Fitting a nanobody to a helical face of a MerR family regulator

A surface that mixes greasy and charged side chains poses a chemical problem: a binder has to cover the hydrocarbon without stranding polar groups away from both water and a partner. Here that surface is a mostly helical site on a MerR family transcriptional regulator from Alphaproteobacteria, and the binder is a nanobody. All structures and binding outcomes here are model predictions, which experiments might contradict.

Target sequence: MADDNKTYTEEEILAELRLVTRSQLSIWIREGMVRPQMQAGQPLFDEMDRTRIELISTLCHDFEVNDDALCVFLNYLDQVHTLRRDMTRLMRAIDQQPGAIRQAILDHWENS

Starting nanobody: EVQLVESGGGLVQAGGSLRLSCVASGIIFLSLVMAWYRQPPGNERDWVATILDGITKYADSVKGRFTVSRDNAKNTLYLQMNSLEPEDTATYYCWDTYDSIWGQGTLVTVSS

Predicted complex (target, then binder):
């Protein structure tokens, strides 16, 4: 991606992500589902924040997860994602070890 | 180091079928939220379908003709495209919504 790490104001987010209302975005920030930087009391969103808002909007509007369940569901989705990423990193680290070390790890794994 | 590689595009006559594949490398699990987008020549990128684990949603223009699926054992996302129309001509991209990663795209051309 050849992006320049652009930041977005709240108005720019709402203009680009038309299914997202101001009140929804305020709720998502208050509940910690989106954590933008605060500058002079105003939120500034980076590309990761924009992608996060788009994900939340997908859950809310495309999959019709209601607002009351949205935060809980997103927290579990984040936990599963983190676990999968951590497991991938661990398996890659193990694969990069000498074969004797890798085998010893696998043997202990299977006997635990 | 995660990469997404699409394949399966080509030239097909209207009414025909194609199956696209998106193989993820550098990770042992596909992200839980994956999507297909397409970019018709000279136009903006359009959403096609999203899959959240096993639950799917489709754009109205492709509903009933396209099916998205995933094979976690092969780290592969699929798009089965049936009853193709010339308006389906586009470069198709897979998208990892959680990690903001695009594939390189595969061209589908549907001739009348």
């Amino acid at each position: 991606m050849a992006d320049d790490n652009k930041t977005y104001t709240e108005e720019e987010i709402l203009a680009e992500l038309r299914l997202v209302t101001r009140s929804q975005l305020s709720i998502w920030i208050r509940e910690g589902m989106v954590r933008p930087q605060m500058q002079a009391g105003q939120p500034l969103f980076d590309e990761m924040d924009r992608t996060r808002i788009e994900l939340i909007s997908t859950l809310c509007h495309d999959f019709e997860v209601n607002d009351d369940a949205l935060c809980v569901f997103l927290n579990y989705l984040d936990q599963v994602h983190t676990l999968r990423r951590d497991m991938t990193r661990l398996m890659r680290a193990i694969d990069q070890q000498p074969g004797a070390i890798r085998q010893a790890i696998l043997d202990h794994w299977e006997n635990s | 180091e995660v990469q997404l590689v699409e394949s399966g595009g080509g030239l097909v006559q209207a009414g025909g079928s194609l199956r696209l594949s998106c193989v993820a490398s550098g990770i042992i699990f596909l992200s839980l939220v994956m999507a297909w987008y397409r970019q018709p020549p000279g136009n903006e990128r359009d959403w096609v379908a999203t899959i959240l684990d096993g639950i799917t949603k489709y754009a109205d223009s492709v509903k009933g003709r396209f099916t998205v699926s995933r094979d976690n054992a092969k780290n592969t996302l699929y798009l089965q495209m049936n009853s193709l129309e010339p308006e389906d001509t586009a470069t198709y991209y897979c998208w990892d919504t959680y990690d903001s990663i695009w594939g390189q795209g595969t061209l589908v051309t549907v001739s009348s």

Residues are numbered sequentially along each chain, without an antibody numbering scheme. At the start, the binder's CDR1 loop reaches from target Leu55 and Leu77 to Arg92, CDR2 gathers around target Phe63, and CDR3 meets target Thr51, Leu55, Asp78 and His81. Every mutation is in the binder, and each mutant is built from and compared with the running best, initially the starting design.

1. Is T97I likely to make the binder stickier toward the target? Yes, it is predicted to be stickier. In CDR3, both threonine and isoleucine rest against target Leu55, but trading a hydroxyl for hydrocarbon probably suits that greasy neighbour better. Binder Leu32 also gains contact and a backbone hydrogen bond with target His81, and binder Val33 reaches target Leu77. This mutant becomes the running best.

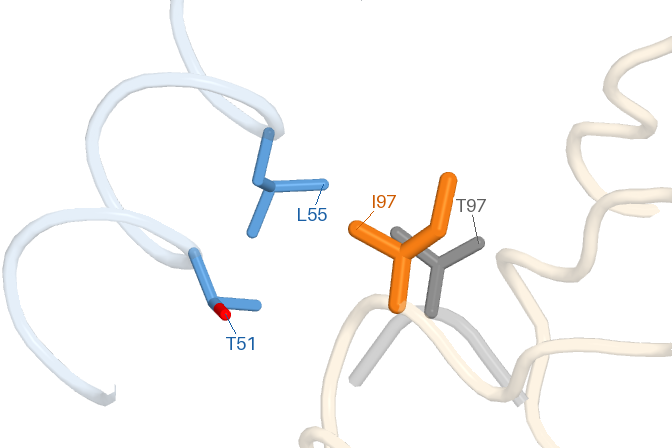
T97I beside target Thr51 and Leu55, with the old side chain in gray, the new one in orange and target residues in blue. Each close-up shows one of several predicted models, with close polar atoms joined by dashes; the text goes by what most predictions agree on, which may be fewer bonds.

2. Does F29D + V33F + T56I + I97F bind better or worse than the running best? Far worse, by prediction, and no reliable bound arrangement emerges. Binder Phe29 had lain against target Arg84 and Met87, Val33 and Ile97 shared target Leu55, and Thr56 had no lasting contact. Two new rings near Leu55 may crowd it, but no single mutation can be blamed.

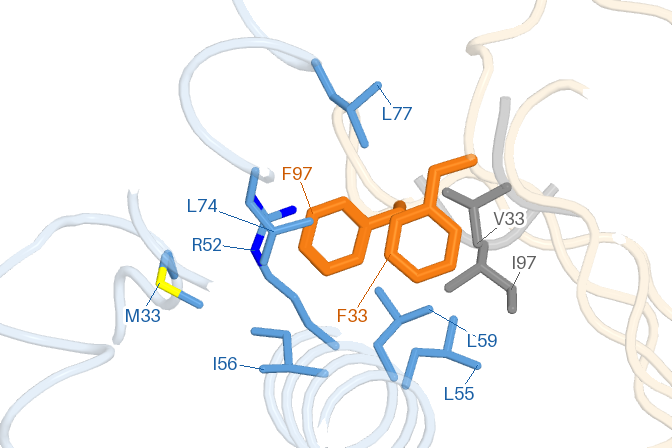
I97F and V33F, with target residues including Leu55, Leu59 and Leu77.

3. Which direction does binding move with I28V + L52R + I55Q + Y98R? Sharply downward in the prediction, with no dependable placement on the target. The mutations shorten binder Ile28 by target Met87 and Thr88, put charged or polar groups where CDR2 covered target Phe63 and Phe73, and remove binder Tyr98 from target Leu55 and Leu77. Losing so much nonpolar cover at once is a plausible cause.

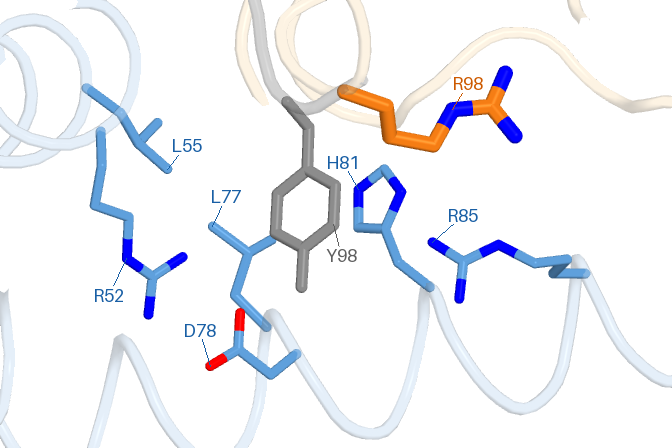
Y98R, laid onto the earlier design's pose, near target Arg52, Leu55, Asp78 and His81.

4. Does S100G improve recognition of the target? Yes, predicted recognition improves greatly. Serine in CDR3 touched and hydrogen-bonded to target Thr51, whereas glycine only grazes it, and binder Ile28 loses its backbone hydrogen bond to target Thr88. These losses do not explain the gain; perhaps glycine relieves crowding or lets the loop bend more comfortably. S100G is carried forward.

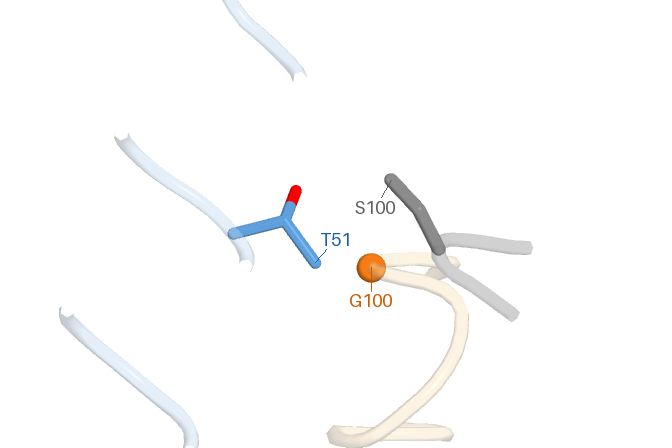
S100G next to target Thr51.

5. Does T50F help or hurt? It is predicted to hurt badly. Threonine in CDR2 hydrogen-bonds to target Asp62 while touching Phe63. Phenylalanine contacts both, plus target Thr58, but cannot make that bond. The binder shifts and its Glu44 loses a salt bridge to target Arg18, suggesting that the ring is too large for this spot.

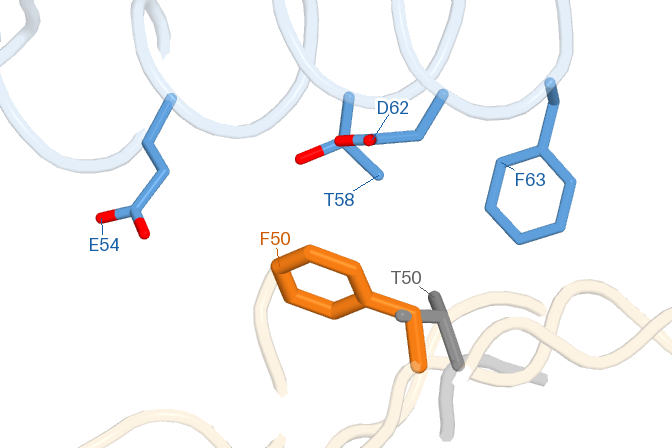
T50F among target Glu54, Thr58, Asp62 and Phe63.

6. Relative to the running best, is L52F a tighter or a looser binder? Looser, according to the prediction. The CDR2 ring keeps leucine's contacts with target Phe63 and Phe73 and adds Leu59, while the bridge from binder Glu44 to target Arg18 disappears. Leucine may simply match the available space better.

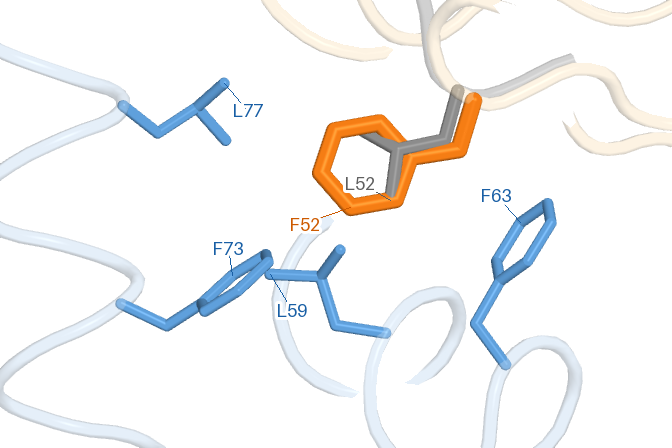
L52F with target Leu59, Phe63, Phe73 and Leu77.

7. Is F29Y + I51T + I55Y + W95H likely to make the binder stickier? Yes, predicted binding improves. Binder His95 in CDR3 keeps tryptophan's contact with target Glu54 and adds a hydrogen bond to it. Binder Tyr29 stays against target Arg84 but leaves Met87, Tyr55 takes over contact with target Phe63, and position 51 remains at that ring's fringe. Binder Trp47 now meets target Arg18 as the Glu44 bridge goes. The new hydrogen bond may contribute, but credit belongs to the set, which is carried forward whole.

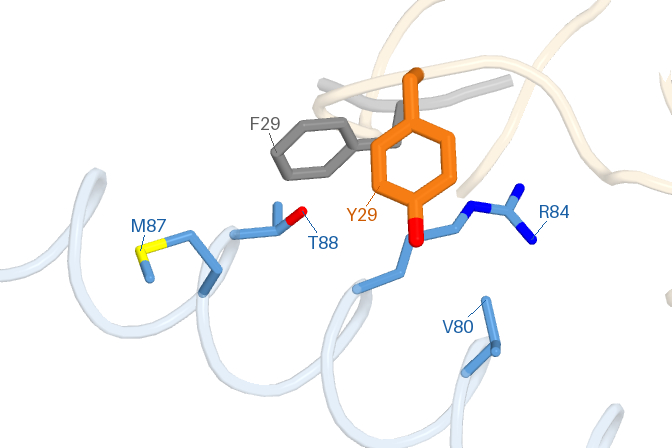
F29Y near target Val80, Arg84, Met87 and Thr88.

8. Does Y29W bind better or worse than the running best? Neither; the prediction is about the same. Tryptophan in CDR1 keeps the contact with target Arg84 and extends to Met87, while binder Ile28 reaches target Met91. Either ring apparently serves beside the arginine, and Tyr29 stays.

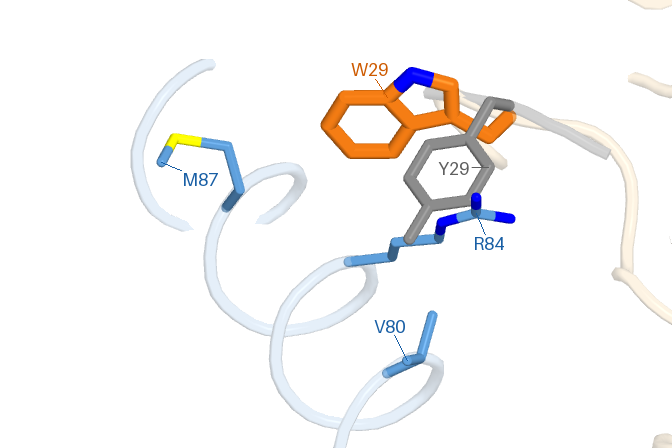
Y29W near target Val80, Arg84 and Met87.

9. Which way does binding move with D99N? Nowhere; it is predicted to stay flat. Both aspartate and asparagine only brush target Thr51, so the charge at this CDR3 position seems to matter little in this design. Asp99 stays.

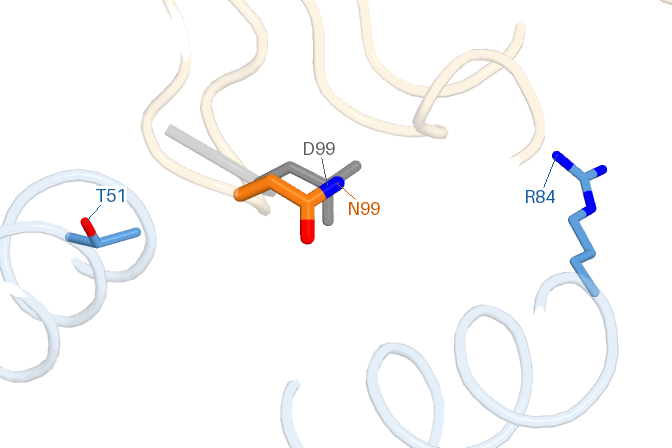
D99N with target Thr51 and Arg84.

10. Does G26N + I27V + I28L + Y98S improve recognition? No, predicted recognition is far worse. In CDR1, Asn26 loses glycine's backbone hydrogen bond to target Arg92, Val27 meets target Arg84, and Leu28 retains its hold on target Met87 and Thr88. Binder Ser98 gives up tyrosine's contacts with target Leu55 and Leu77 and its hydrogen bond to Asp78. That vacancy is a likely contributor, though its effect is not isolated.

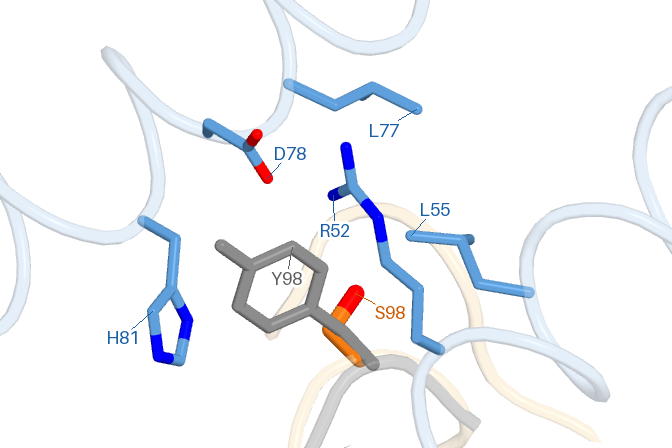
Y98S amid target Leu55, Leu77, Asp78 and His81.

11. Does G100L help or hurt? It is expected to hurt severely. Leucine presses against target Thr51, which glycine scarcely reaches. Together with the earlier gain on removing serine, this suggests that the position has little room for a side chain or needs glycine's backbone freedom.

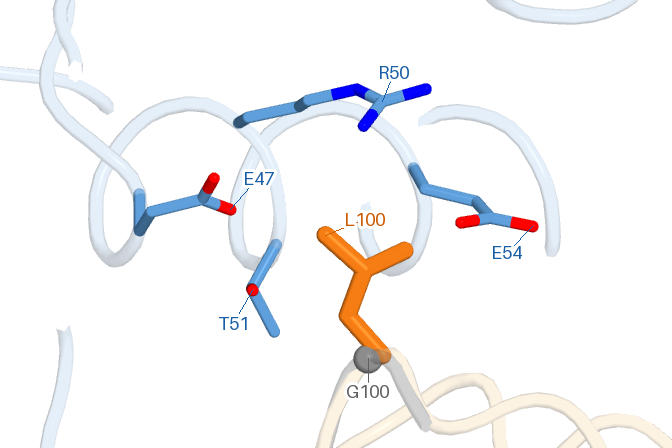
G100L near target Glu47, Arg50, Thr51 and Glu54.

12. Is I28L + Y29R + Y55S + G100A a tighter or a looser binder? Much looser, as modelled. Binder Leu28 has no stable contact where isoleucine held target Met87 and Thr88, and Arg29 brings positive charge close to target Arg84. Binder Ser55 largely uncovers target Phe63, while Ala100 pushes against target Thr51. Any of these could cost binding, and their shares cannot be separated.

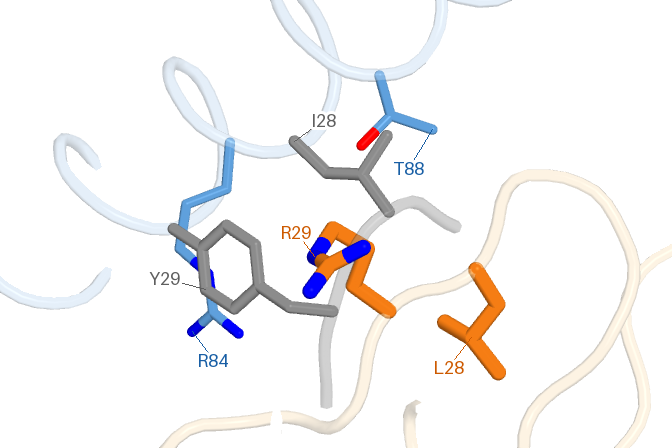
Y29R and I28L near target Arg84 and Thr88, with the old binder laid onto the new pose.

13. Is Y98K likely to make the binder stickier? No, it is predicted to be less sticky. Like tyrosine, lysine in CDR3 touches target Leu55, Leu77 and His81, and it replaces the hydrogen bond to Asp78 with a salt bridge. However, its charge lies near target Arg52, and a thin chain probably covers the site less well than a ring.

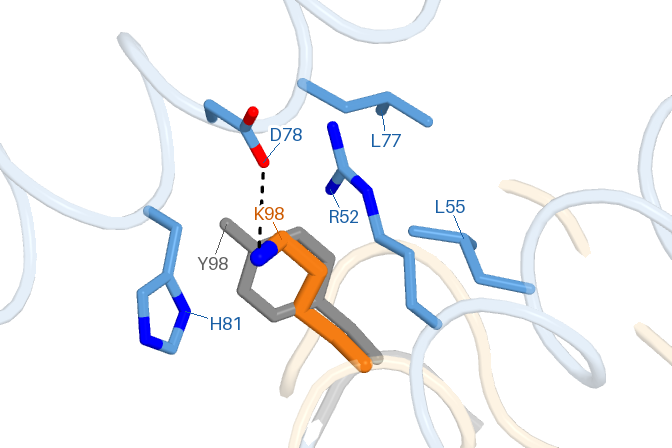
Y98K among target Arg52, Leu55, Leu77, Asp78 and His81.

14. Does V33F alone bind better or worse than the running best? Worse; predicted binding drops. Valine in CDR1 sits between target Leu55 and Leu77. Phenylalanine keeps Leu55 but leaves Leu77 for Thr58, Leu59 and Phe63. The wider reach does not pay, perhaps because only a compact side chain fits between the leucines.

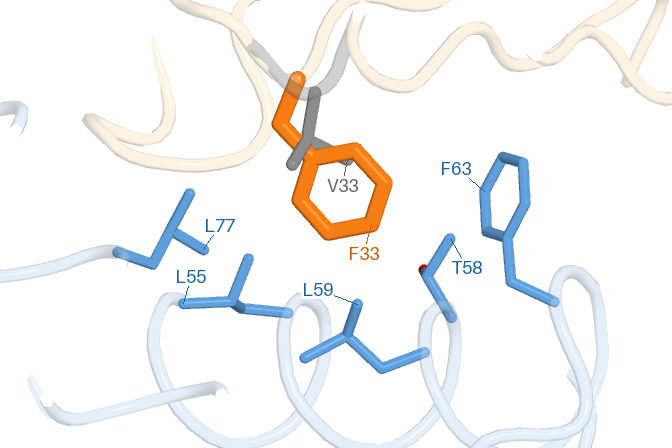
V33F with target Leu55, Thr58, Leu59, Phe63 and Leu77.

15. Which direction does binding move with I97Y? Downward, in the prediction. Tyrosine meets the same target residues as isoleucine: Glu54, Leu55 and Thr58. Elsewhere, binder Thr50 loses its hydrogen bond to target Asp62 and binder Trp47 leaves target Arg18, so the bulkier ring may be disturbing the wider fit.

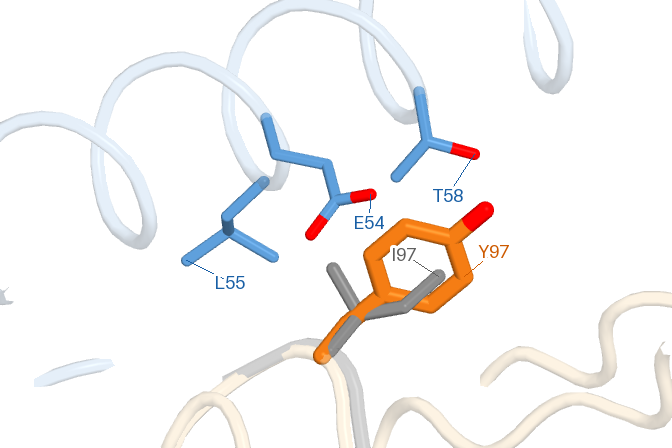
I97Y against target Glu54, Leu55 and Thr58.

16. Does Y98L improve recognition? No, predicted recognition worsens. Leucine retains target Leu55 but loses Leu77, His81 and the hydrogen bond to Asp78. Binder Asp99 gains a hydrogen bond to target His81 and a salt bridge to Arg85, without making up the difference. As with lysine, only part of tyrosine's job seems to get done.

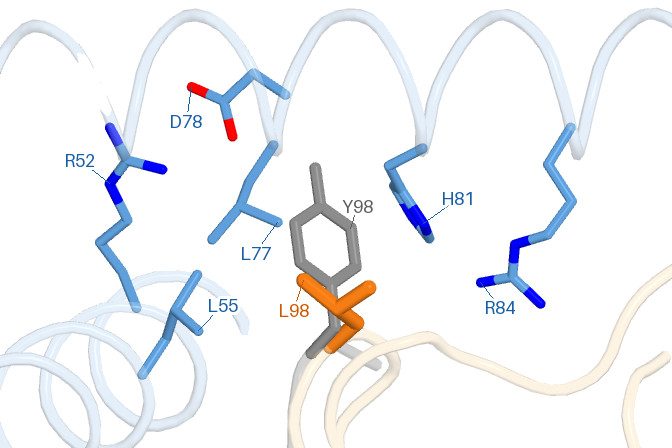
Y98L near target Leu55, Leu77, Asp78 and His81.

17. Does I28L + Y29F + H95W + G100S help or hurt? It hurts greatly, by prediction. Binder Leu28 adds target Met91 but loses the backbone hydrogen bond to Thr88, and Phe29 regains target Met87. Binder Trp95 forfeits the hydrogen bond to target Glu54, and Ser100 again presses on target Thr51. The serine is a suspect, given the gain from S100G alone, but the other mutations may contribute.

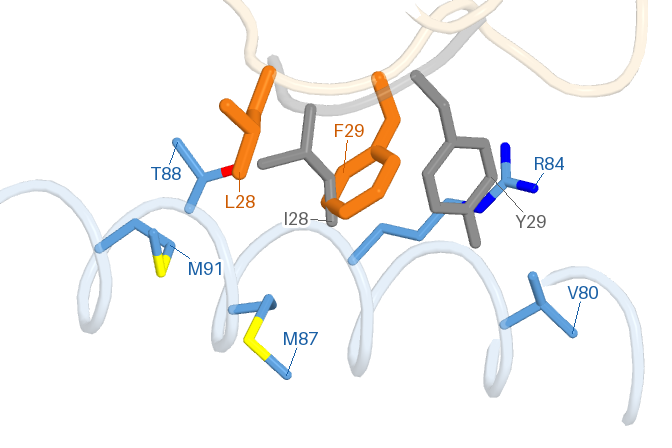
I28L and Y29F near target Arg84, Met87, Thr88 and Met91.

The overall best is mutant 7, which differs from the start by F29Y + I51T + I55Y + W95H + T97I + S100G. It is predicted to bind far better than the starting design, with a confidently modelled interface.

Final nanobody: EVQLVESGGGLVQAGGSLRLSCVASGIIYLSLVMAWYRQPPGNERDWVATTLDGYTKYADSVKGRFTVSRDNAKNTLYLQMNSLEPEDTATYYCHDIYDGIWGQGTLVTVSS

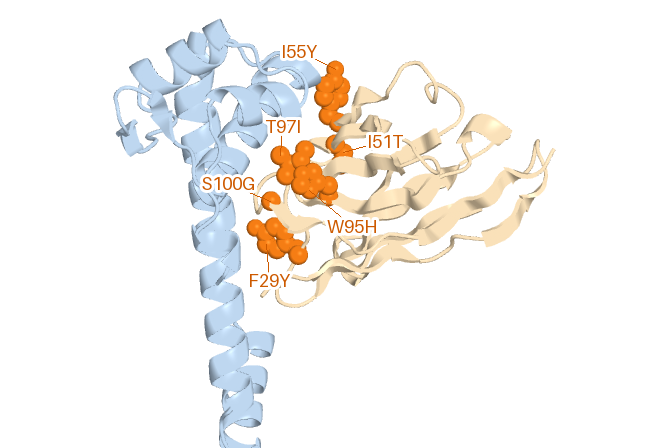
The whole final complex, with the target in pale blue, the binder in pale orange and side chains that differ from the start as orange spheres.

Against this target, the predictions favor well-sized nonpolar side chains over Leu55, Leu77, Phe63 and Phe73: in the binder, Val33, Leu52 and Ile97. They favor tyrosine at binder position 98, where it spans the target's leucines and hydrogen-bonds to Asp78, a small hydrogen-bonding threonine at 50 facing target Asp62, and glycine at 100 beside target Thr51. At binder position 29, tyrosine or tryptophan serves against target Arg84. Binder His95 at target Glu54, Tyr55 at Phe63, Ile28 at Met87 and Thr88, and Gly26 at Arg92 also carry the modelled interface, though none is tested alone.

The predictions disfavor aromatic rings at binder positions 33, 50, 52 and 97, replacing Tyr98, and adding a side chain at 100. More tentatively, they caution against positive charge near target Arg52 or Arg84. Touching more of the target is not enough, since several mutants that widen their contacts are predicted to bind worse.